# Editing a minibinder against MgsR

Target, the regulatory protein MgsR from Bacillus subtilis: MEQQLTFYSYPSCTSCRKTKHWLKAHQIEFNERHLFRETPTREELKYILSLTTEGIDEILATRSQTFKNLNLNIEEMTVNEVLELLIEKPKLLRRPILVDNKKLVIGYNPGELLKLSKKKTVHQSA

Starting binder, 69 residues: SEEEIARLLRIGALFVRRRIRKRPGASPEERRALREILVEEFRAFLRDNGFPDVPPAEFEEAFREILRR

Structure prediction before any mutation:
């Protein structure tokens, strides 16, 4: 079997519920990770970051009240400091986050989710 | 592994690019100085992840590709 899709989410998130329903409707298997009880590890965060095109701006929920309340100067933080921040405060992550092989989808995005479905179908033989 | 090194180099290059883009009025000398500081921070990051001996050429190539744009 190819590597399973990892779905980082939490139950009260509307986009997460829509994405979960989409995945089930398309018969895509996934490993669900609760963002706050099973927070991404440092290694998982590094992997996610490496899949982005624009770096931390793609994964950081800068418009959230949690981020605004911290009043951080993100521009002065090192890579290690950003990683530690996200581990300590997972509410700063955009959600949901989906990772499959070398593909990253953030938020409810059926167009990008279809690309995951096509790759899963092609790689079902084992 | 080489795959892990490549991922770390990409993360570093994206981080450097972002930091430089946030300083649009910097002179060429100021950008070069900032780049050197950021490269040293990133070398520390690589050491902390078990890769103290990544050759300078790999840094230069990764950063050149990202900073080109």
């Amino acid at each position: 079997m190819e590597q399973q899709l990892t779905f980082y989410s939490y139950p009260s998130c509307t986009s997460c519920r829509k994405t979960k329903h989409w995945l089930k409707a398309h018969q895509i298997e996934f490993n669900e990770r609760h963002l706050f009880r099973e927070t991404p590890t440092r290694e998982e965060l590094k992997y996610i970051l490496s899949l982005t095109t624009e770096g931390i701006d793609e994964i950081l929920a800068t418009r959230s009240q949690t981020f605004k309340n911290l009043n951080l100067n993100i521009e002065e933080m090192t890579v290690n400091e950003v990683l530690e921040l996200l581990i300590e405060k997972p509410k700063l992550l955009r959600r949901p986050i989906l990772v499959d092989n070398k593909k990253l989808v953030i938020g409810y995005n059926p167009g990008e989710l279809l690309k995951l479905s096509k790759k899963k179908t092609v790689h079902q033989s084992a | 592994s080489e795959e892990e090194i490549a991922r770390l180099l990409r993360i570093g290059a994206l981080f450097v690019r972002r930091r430089i883009r946030k300083r649009p009025g910097a002179s060429p000398e100021e950008r070069r100085a900032l780049r050197e500081i950021l490269v040293e921070e990133f070398r520390a990051f690589l050491r902390d992840n078990g890769f103290p001996d990544v050759p300078p050429a790999e840094f230069e190539e990764a950063f050149r590709e990202i900073l080109r744009r």

The site combines the target's hydrophobic Leu49, Ile56, Val79 and Leu83, loop backbone around its Thr53 and Met77, and its acidic Glu54, Asp57 and Glu75. The starting binder meets this surface mainly with helix 1 and part of helix 2. All structures and binding effects here are predictions, not measurements, and may be mistaken.

Each round edits the running best. Residues below belong to the binder unless marked as the target's.

## Around target Val79

Round 1: What does F15Q+F45W do, with one edit in each contacting helix?

Result: Computed binding goes up, and this becomes the running best. Trp45 keeps the phenylalanine's contacts with target Val79, Asn80 and Leu83, and its larger ring also reaches target Lys46. Gln15 stays against target Val79 but gives up packing with target Met77 and Thr78. Nearby, Leu8 now meets target Lys46 and Ile11 meets target Val79. Fuller coverage of this patch may explain the gain, though neither edit is tested alone.

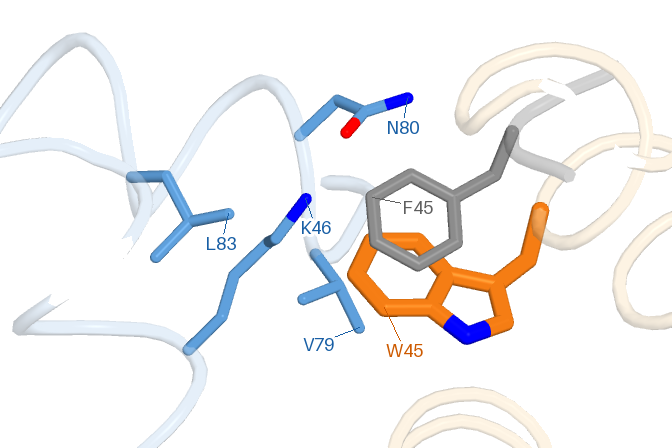
F45W, with the old side chain gray, the new one orange, and target Lys46, Val79, Asn80 and Leu83 blue. The close-ups each come from a single predicted structure, whose polar contacts are dashed; the text follows the consensus of the predictions, so the two can differ.

## The faces of helices 1 and 2

Round 2: How does helix 1 respond to R7I+I11N+L14S+R18K?

Result: Computed binding goes down sharply, and the edits are dropped. Previously, Ile11 lay against target Lys46, Leu49, Ser50 and Val79, Leu14 covered target Gly55, and Arg18 paired with target Asp57 and Glu75. The variant cannot be placed reliably, so its contacts are unknown. Making two hydrophobic contact residues polar is one plausible cause.

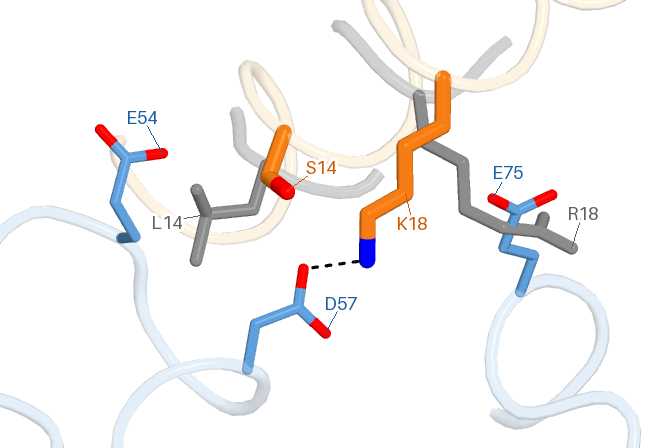
R18K and L14S near target Glu54, Asp57 and Glu75, with the old binder overlaid on the new pose.

Round 3: What about A13Y+I37R, in helices 1 and 2?

Result: Computed binding holds about level, so the running best stands. Neither position makes a lasting contact with the target before or after, which may be why such different side chains are tolerated. New hydrogen bonds elsewhere, including one from Arg19 to the backbone of target Met77, bring no clear benefit.

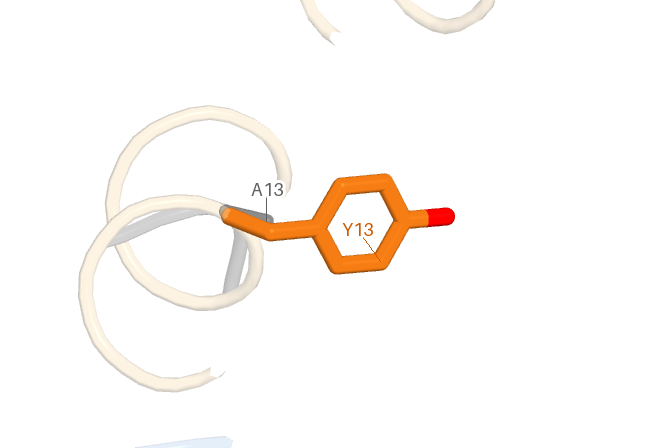
A13Y, with no target residue near enough to draw.

Round 4: What follows from I11D+R19K+W45Y+N49H?

Result: Computed binding goes far down, and the variant is set aside. Ile11 and Trp45 had both covered target Val79, while Asn49 hydrogen-bonded to target Lys46. No dependable pose remains for comparison. Burying aspartate's charge at position 11 would be costly, although the other edits may contribute.

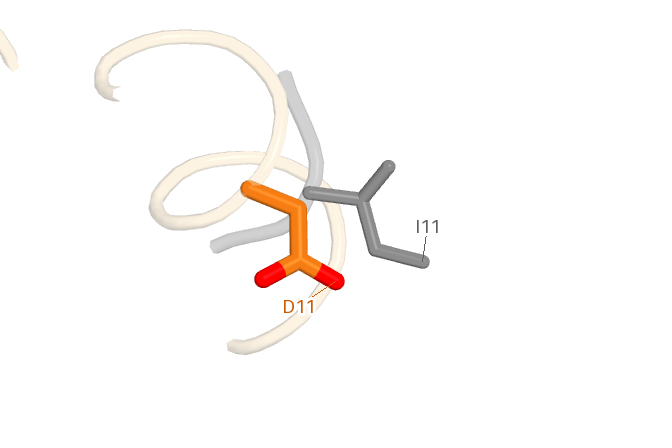
I11D, with the old binder overlaid on the new pose and no target residue in drawing range.

## Along target residues 75 to 79

Round 5: Does Q15Y+I37R+R47A+F63L, spread across all three helices, shift the prediction?

Result: Computed binding is essentially unchanged, and the edits are not kept. Where Gln15 touched target Val79, Tyr15 also reaches target Ile56, Thr78 and Val82 and hydrogen-bonds to the backbone of target Met77. Arg37 gains a salt bridge to target Glu76, while positions 47 and 63 stay off the interface. Losses may offset these gains: Ile11 leaves target Val79, and Lys22 loses its salt bridge to target Glu75.

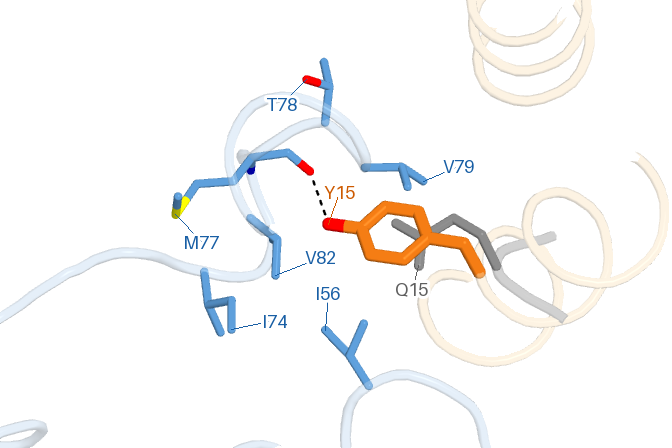
Q15Y among target Ile56, Ile74, Met77, Thr78, Val79 and Val82.

Round 6: What happens with K22A+R23K, where helix 1 runs into a loop?

Result: Computed binding barely moves, leaving the running best in place. Ala22 cannot make lysine's salt bridges to target Asp57 and Glu75, and Lys23 only grazes target Glu76. Arg18 also loses its bridge to target Glu75, while Arg19 gains one to target Glu76. The lost pairs may be worth little, as is common for charges exposed to water, or the new pair may compensate.

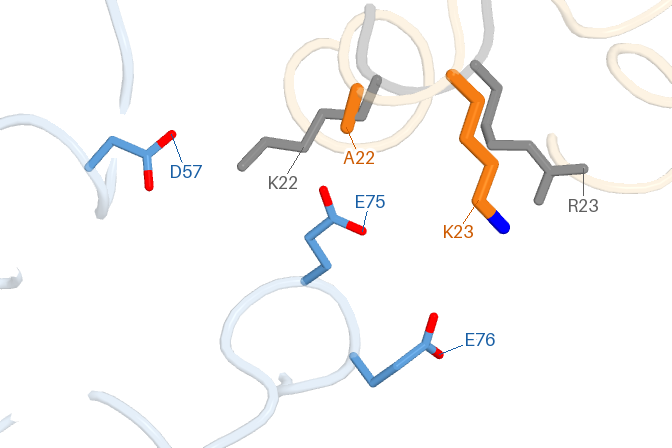
K22A and R23K beside target Asp57, Glu75 and Glu76.

Round 7: How does I11R+L14Q+R17Y+R18F fare along helix 1?

Result: Computed binding goes down steeply, and none of the edits carries forward. The new complex is too uncertain to describe. The edits put a charge where Ile11 met hydrophobic side chains, replace the Arg17 that bonded to the backbone of target Thr53, and remove Arg18's charge beside target Asp57 and Glu75. Any of these could hurt.

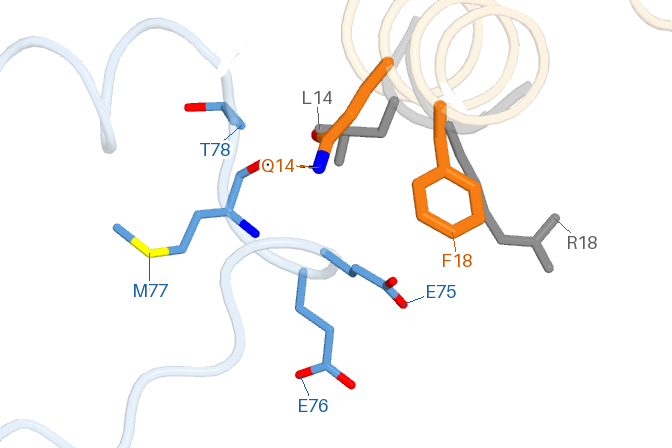
L14Q and R18F near target Glu75, Glu76, Met77 and Thr78, with the old binder overlaid on the new pose.

Round 8: What does pairing the loop and helix 2 edits as R23K+I37R do?

Result: Computed binding goes up slightly, and both edits join the running best. Neither position holds a steady target contact before or after. Arg19 gains a hydrogen bond to the backbone of target Met77, but that also appears in rounds 3 and 5 without a gain, so the contacts do not explain this small step.

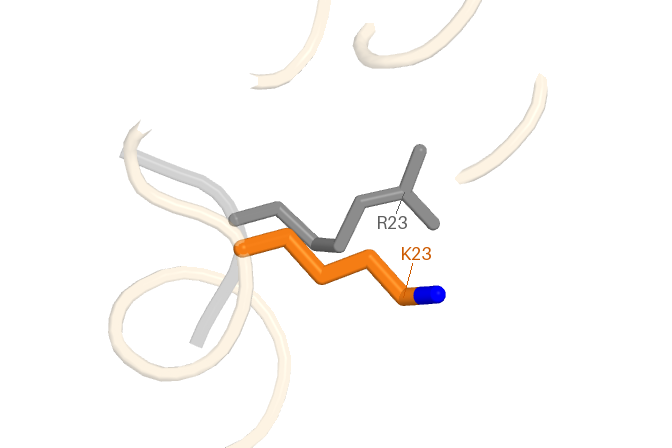
R23K, with no target residue close enough to show.

## The target's 52 to 55 loop and the binder's periphery

Round 9: What is the effect of R10L+R19H in helix 1?

Result: Computed binding goes down by a wide margin, so both arginines stay. Arg10 had hydrogen-bonded to the backbone of target Ser50 and Thr52, and Arg19 to that of target Glu75 and Met77. Leucine's side chain cannot donate such bonds, and histidine has less reach. This may explain the loss, but the variant has no trustworthy pose to check.

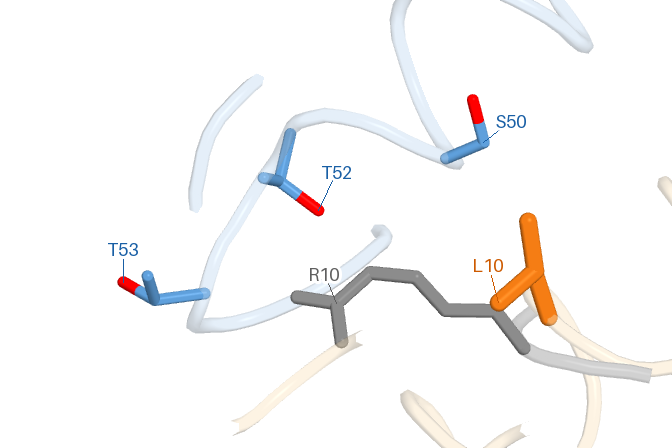
R10L beside target Ser50, Thr52 and Thr53.

Round 10: What comes of E2R+F59I+A62V+R69Q, at the binder's ends and in helix 3?

Result: Computed binding goes up, making this the running best. None of the four positions is in steady contact with the target, before or after, so the contacts offer no explanation. A change in how the binder's own helices pack is possible but unproven.

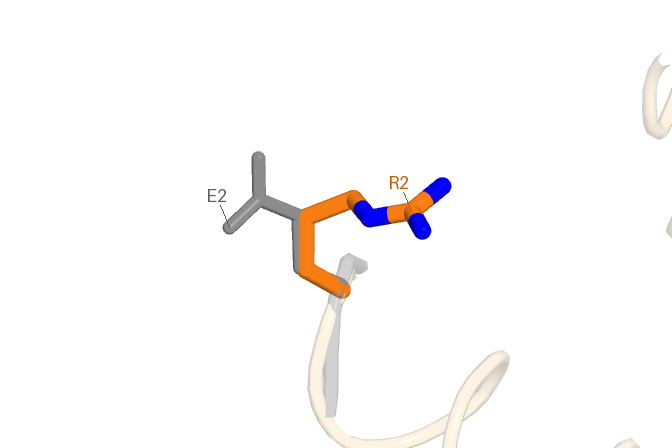
E2R, with no target residue within drawing distance.

Round 11: Where does L9F+L14G in helix 1 lead?

Result: Computed binding goes down, and the pair is discarded. Position 9 remains off the interface, while Gly14 loses leucine's packing against target Thr53 and Gly55. Arg10 and Arg17 also lose hydrogen bonds to the backbone of that target loop. Glycine is the likelier cause, since it removes a side chain and tends to loosen helices, but it is not tested alone.

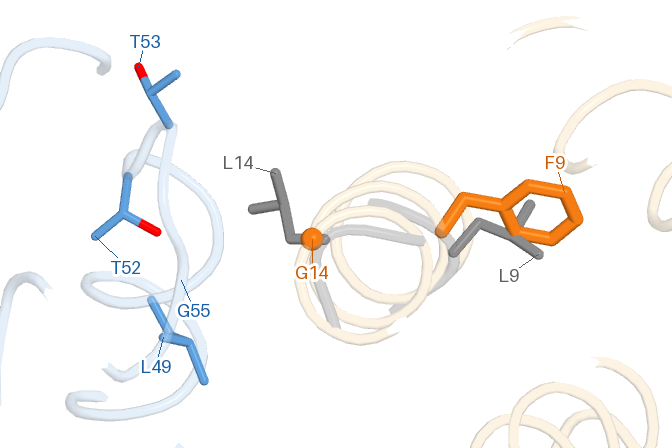
L14G and L9F with target Leu49, Thr52, Thr53 and Gly55.

## Around target Asp57 and Glu75

Round 12: How does G12Q+Q15N+K22R+R43K, in helices 1 and 2, compare?

Result: Computed binding goes down a little, and the running best is retained. Arg22 preserves lysine's salt bridges to target Asp57 and Glu75, Gln12 just brushes target Val79, and position 43 makes no steady contact. The shorter Asn15 still meets target Val79 but lacks the hydrogen bond that Gln15 by now makes to the backbone of target Met77. That loss, with reduced packing by Arg10, Ile11 and Leu14, may account for the dip.

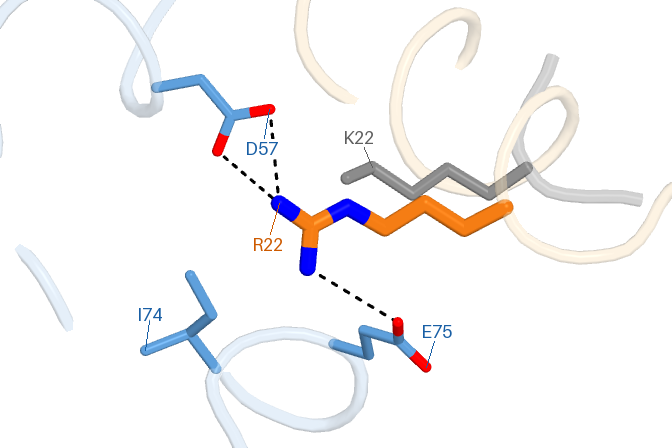
K22R next to target Asp57, Ile74 and Glu75.

Round 13: What if helix 1 takes two histidines, L14H+R18H?

Result: Computed binding goes down heavily, and neither is kept. His14 still lies against the target loop and even adds a hydrogen bond to the backbone of target Thr53. His18 touches target Glu75 but loses arginine's salt bridges to target Asp57 and Glu75 and its contact with target Ile56. Histidine is shorter and mostly neutral, so it probably suits this acidic patch poorly.

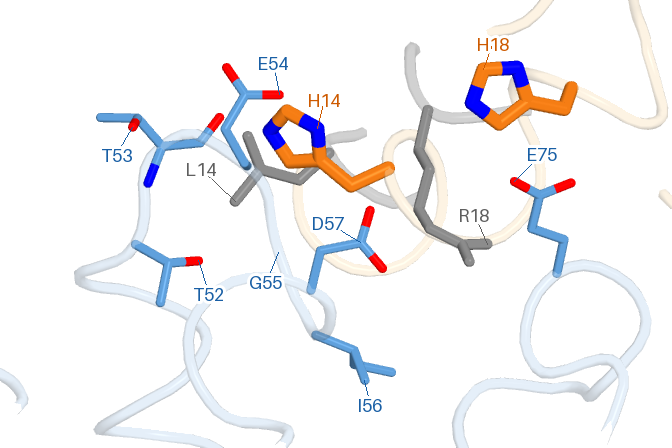
L14H and R18H with target Thr52 through Asp57 and Glu75.

Round 14: And R18M+N49D, one edit each in helices 1 and 2?

Result: Computed binding goes far down, so the running best is unchanged. Met18 keeps the contact with target Ile56 but cannot form salt bridges, and Arg21 and Lys22 lose theirs to target Glu54 and Asp57, respectively. Asp49 turns asparagine's hydrogen bonds to target Arg42 and Lys46 into salt bridges, yet sits near the like charge of target Glu43. Together with round 13, this suggests that Arg18 matters, although Asp49 may share the blame.

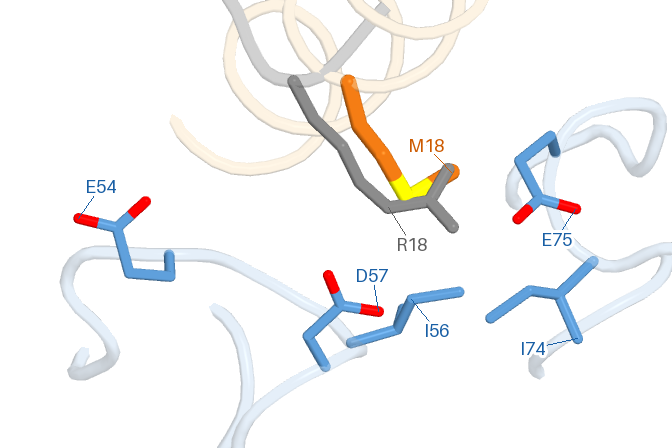
R18M among target Glu54, Ile56, Asp57, Ile74 and Glu75.

## Along the target helix bearing Lys46

Round 15: What does Q15L+R17A+R19W+N49D do?

Result: Computed binding goes down markedly, a large loss, and the set is rejected. All four original residues made hydrogen bonds: Gln15, Arg17 and Arg19 to target backbone, and Asn49 to target Arg42 and Lys46. Swapping the first three for largely hydrophobic side chains may undo that network, but no reliable placement emerges to confirm it.

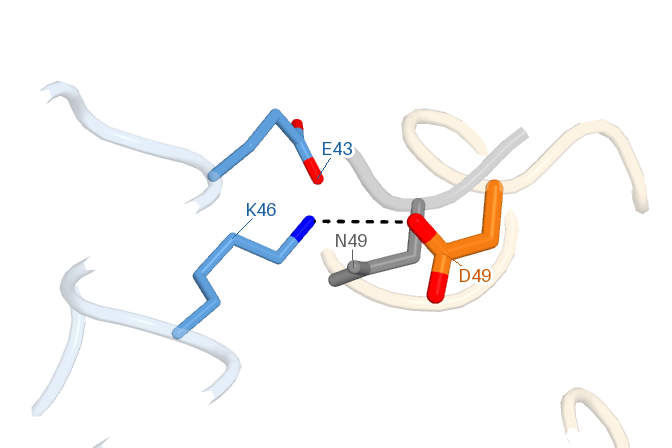
N49D near target Glu43 and Lys46, with the old binder overlaid on the new pose.

Round 16: How does R7H+I11D in helix 1 turn out?

Result: Computed binding goes down drastically, and the edits are left behind. Arg7 had rested on target Tyr47 and Ser50, and Ile11 on the patch containing target Leu49 and Val79. The new contacts cannot be established. As in round 4, aspartate seems ill suited to this hydrophobic spot, though it again comes with another change.

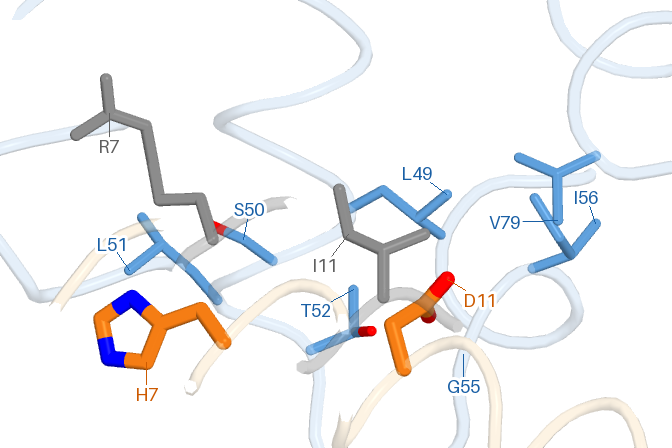
I11D and R7H with target residues including Leu49, Ser50, Ile56 and Val79.

## The whole interface

The best design overall comes from round 10 and carries E2R+F15Q+R23K+I37R+F45W+F59I+A62V+R69Q. Its computed binding is far above that of the starting binder, and its interface is predicted with confidence.

Final sequence: SREEIARLLRIGALQVRRRIRKKPGASPEERRALRERLVEEFRAWLRDNGFPDVPPAEIEEVFREILRQ

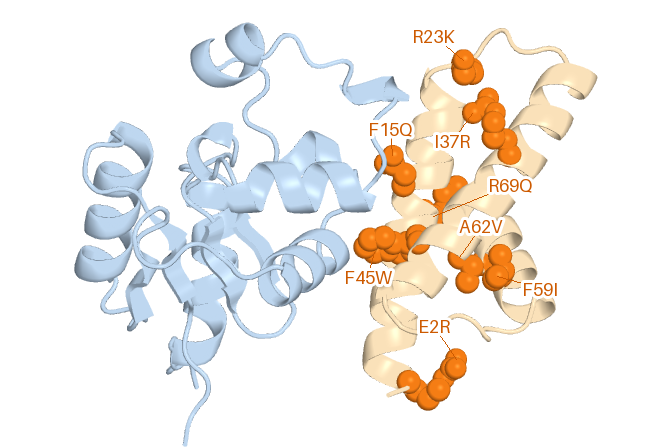
The final complex, with the target pale blue, the binder pale orange, and side chains that differ from the start as orange spheres.

The predictions favor a hydrophobic center, with Ile11 against target Leu49 and Val79, Leu14 over target Thr53 and Gly55, and a large aromatic, Trp45, spanning target Lys46, Val79 and Leu83. Around it they favor Arg18 pairing with target Asp57 and Glu75, and long hydrogen-bond donors, Arg10, Arg17 and Arg19, reaching target backbone. Neutral Asn49 is retained beside target Arg42 and Lys46. Position 15 appears to accept glutamine or tyrosine, and the charge at position 22 seems dispensable.

The predictions disfavor variants with polar or charged residues at 11, glycine at 14, aspartate at 49, or replacements for the arginines at 10 and 17 to 19. Because every round combines edits, these preferences remain inferences, and extra contacts alone do not guarantee higher computed binding.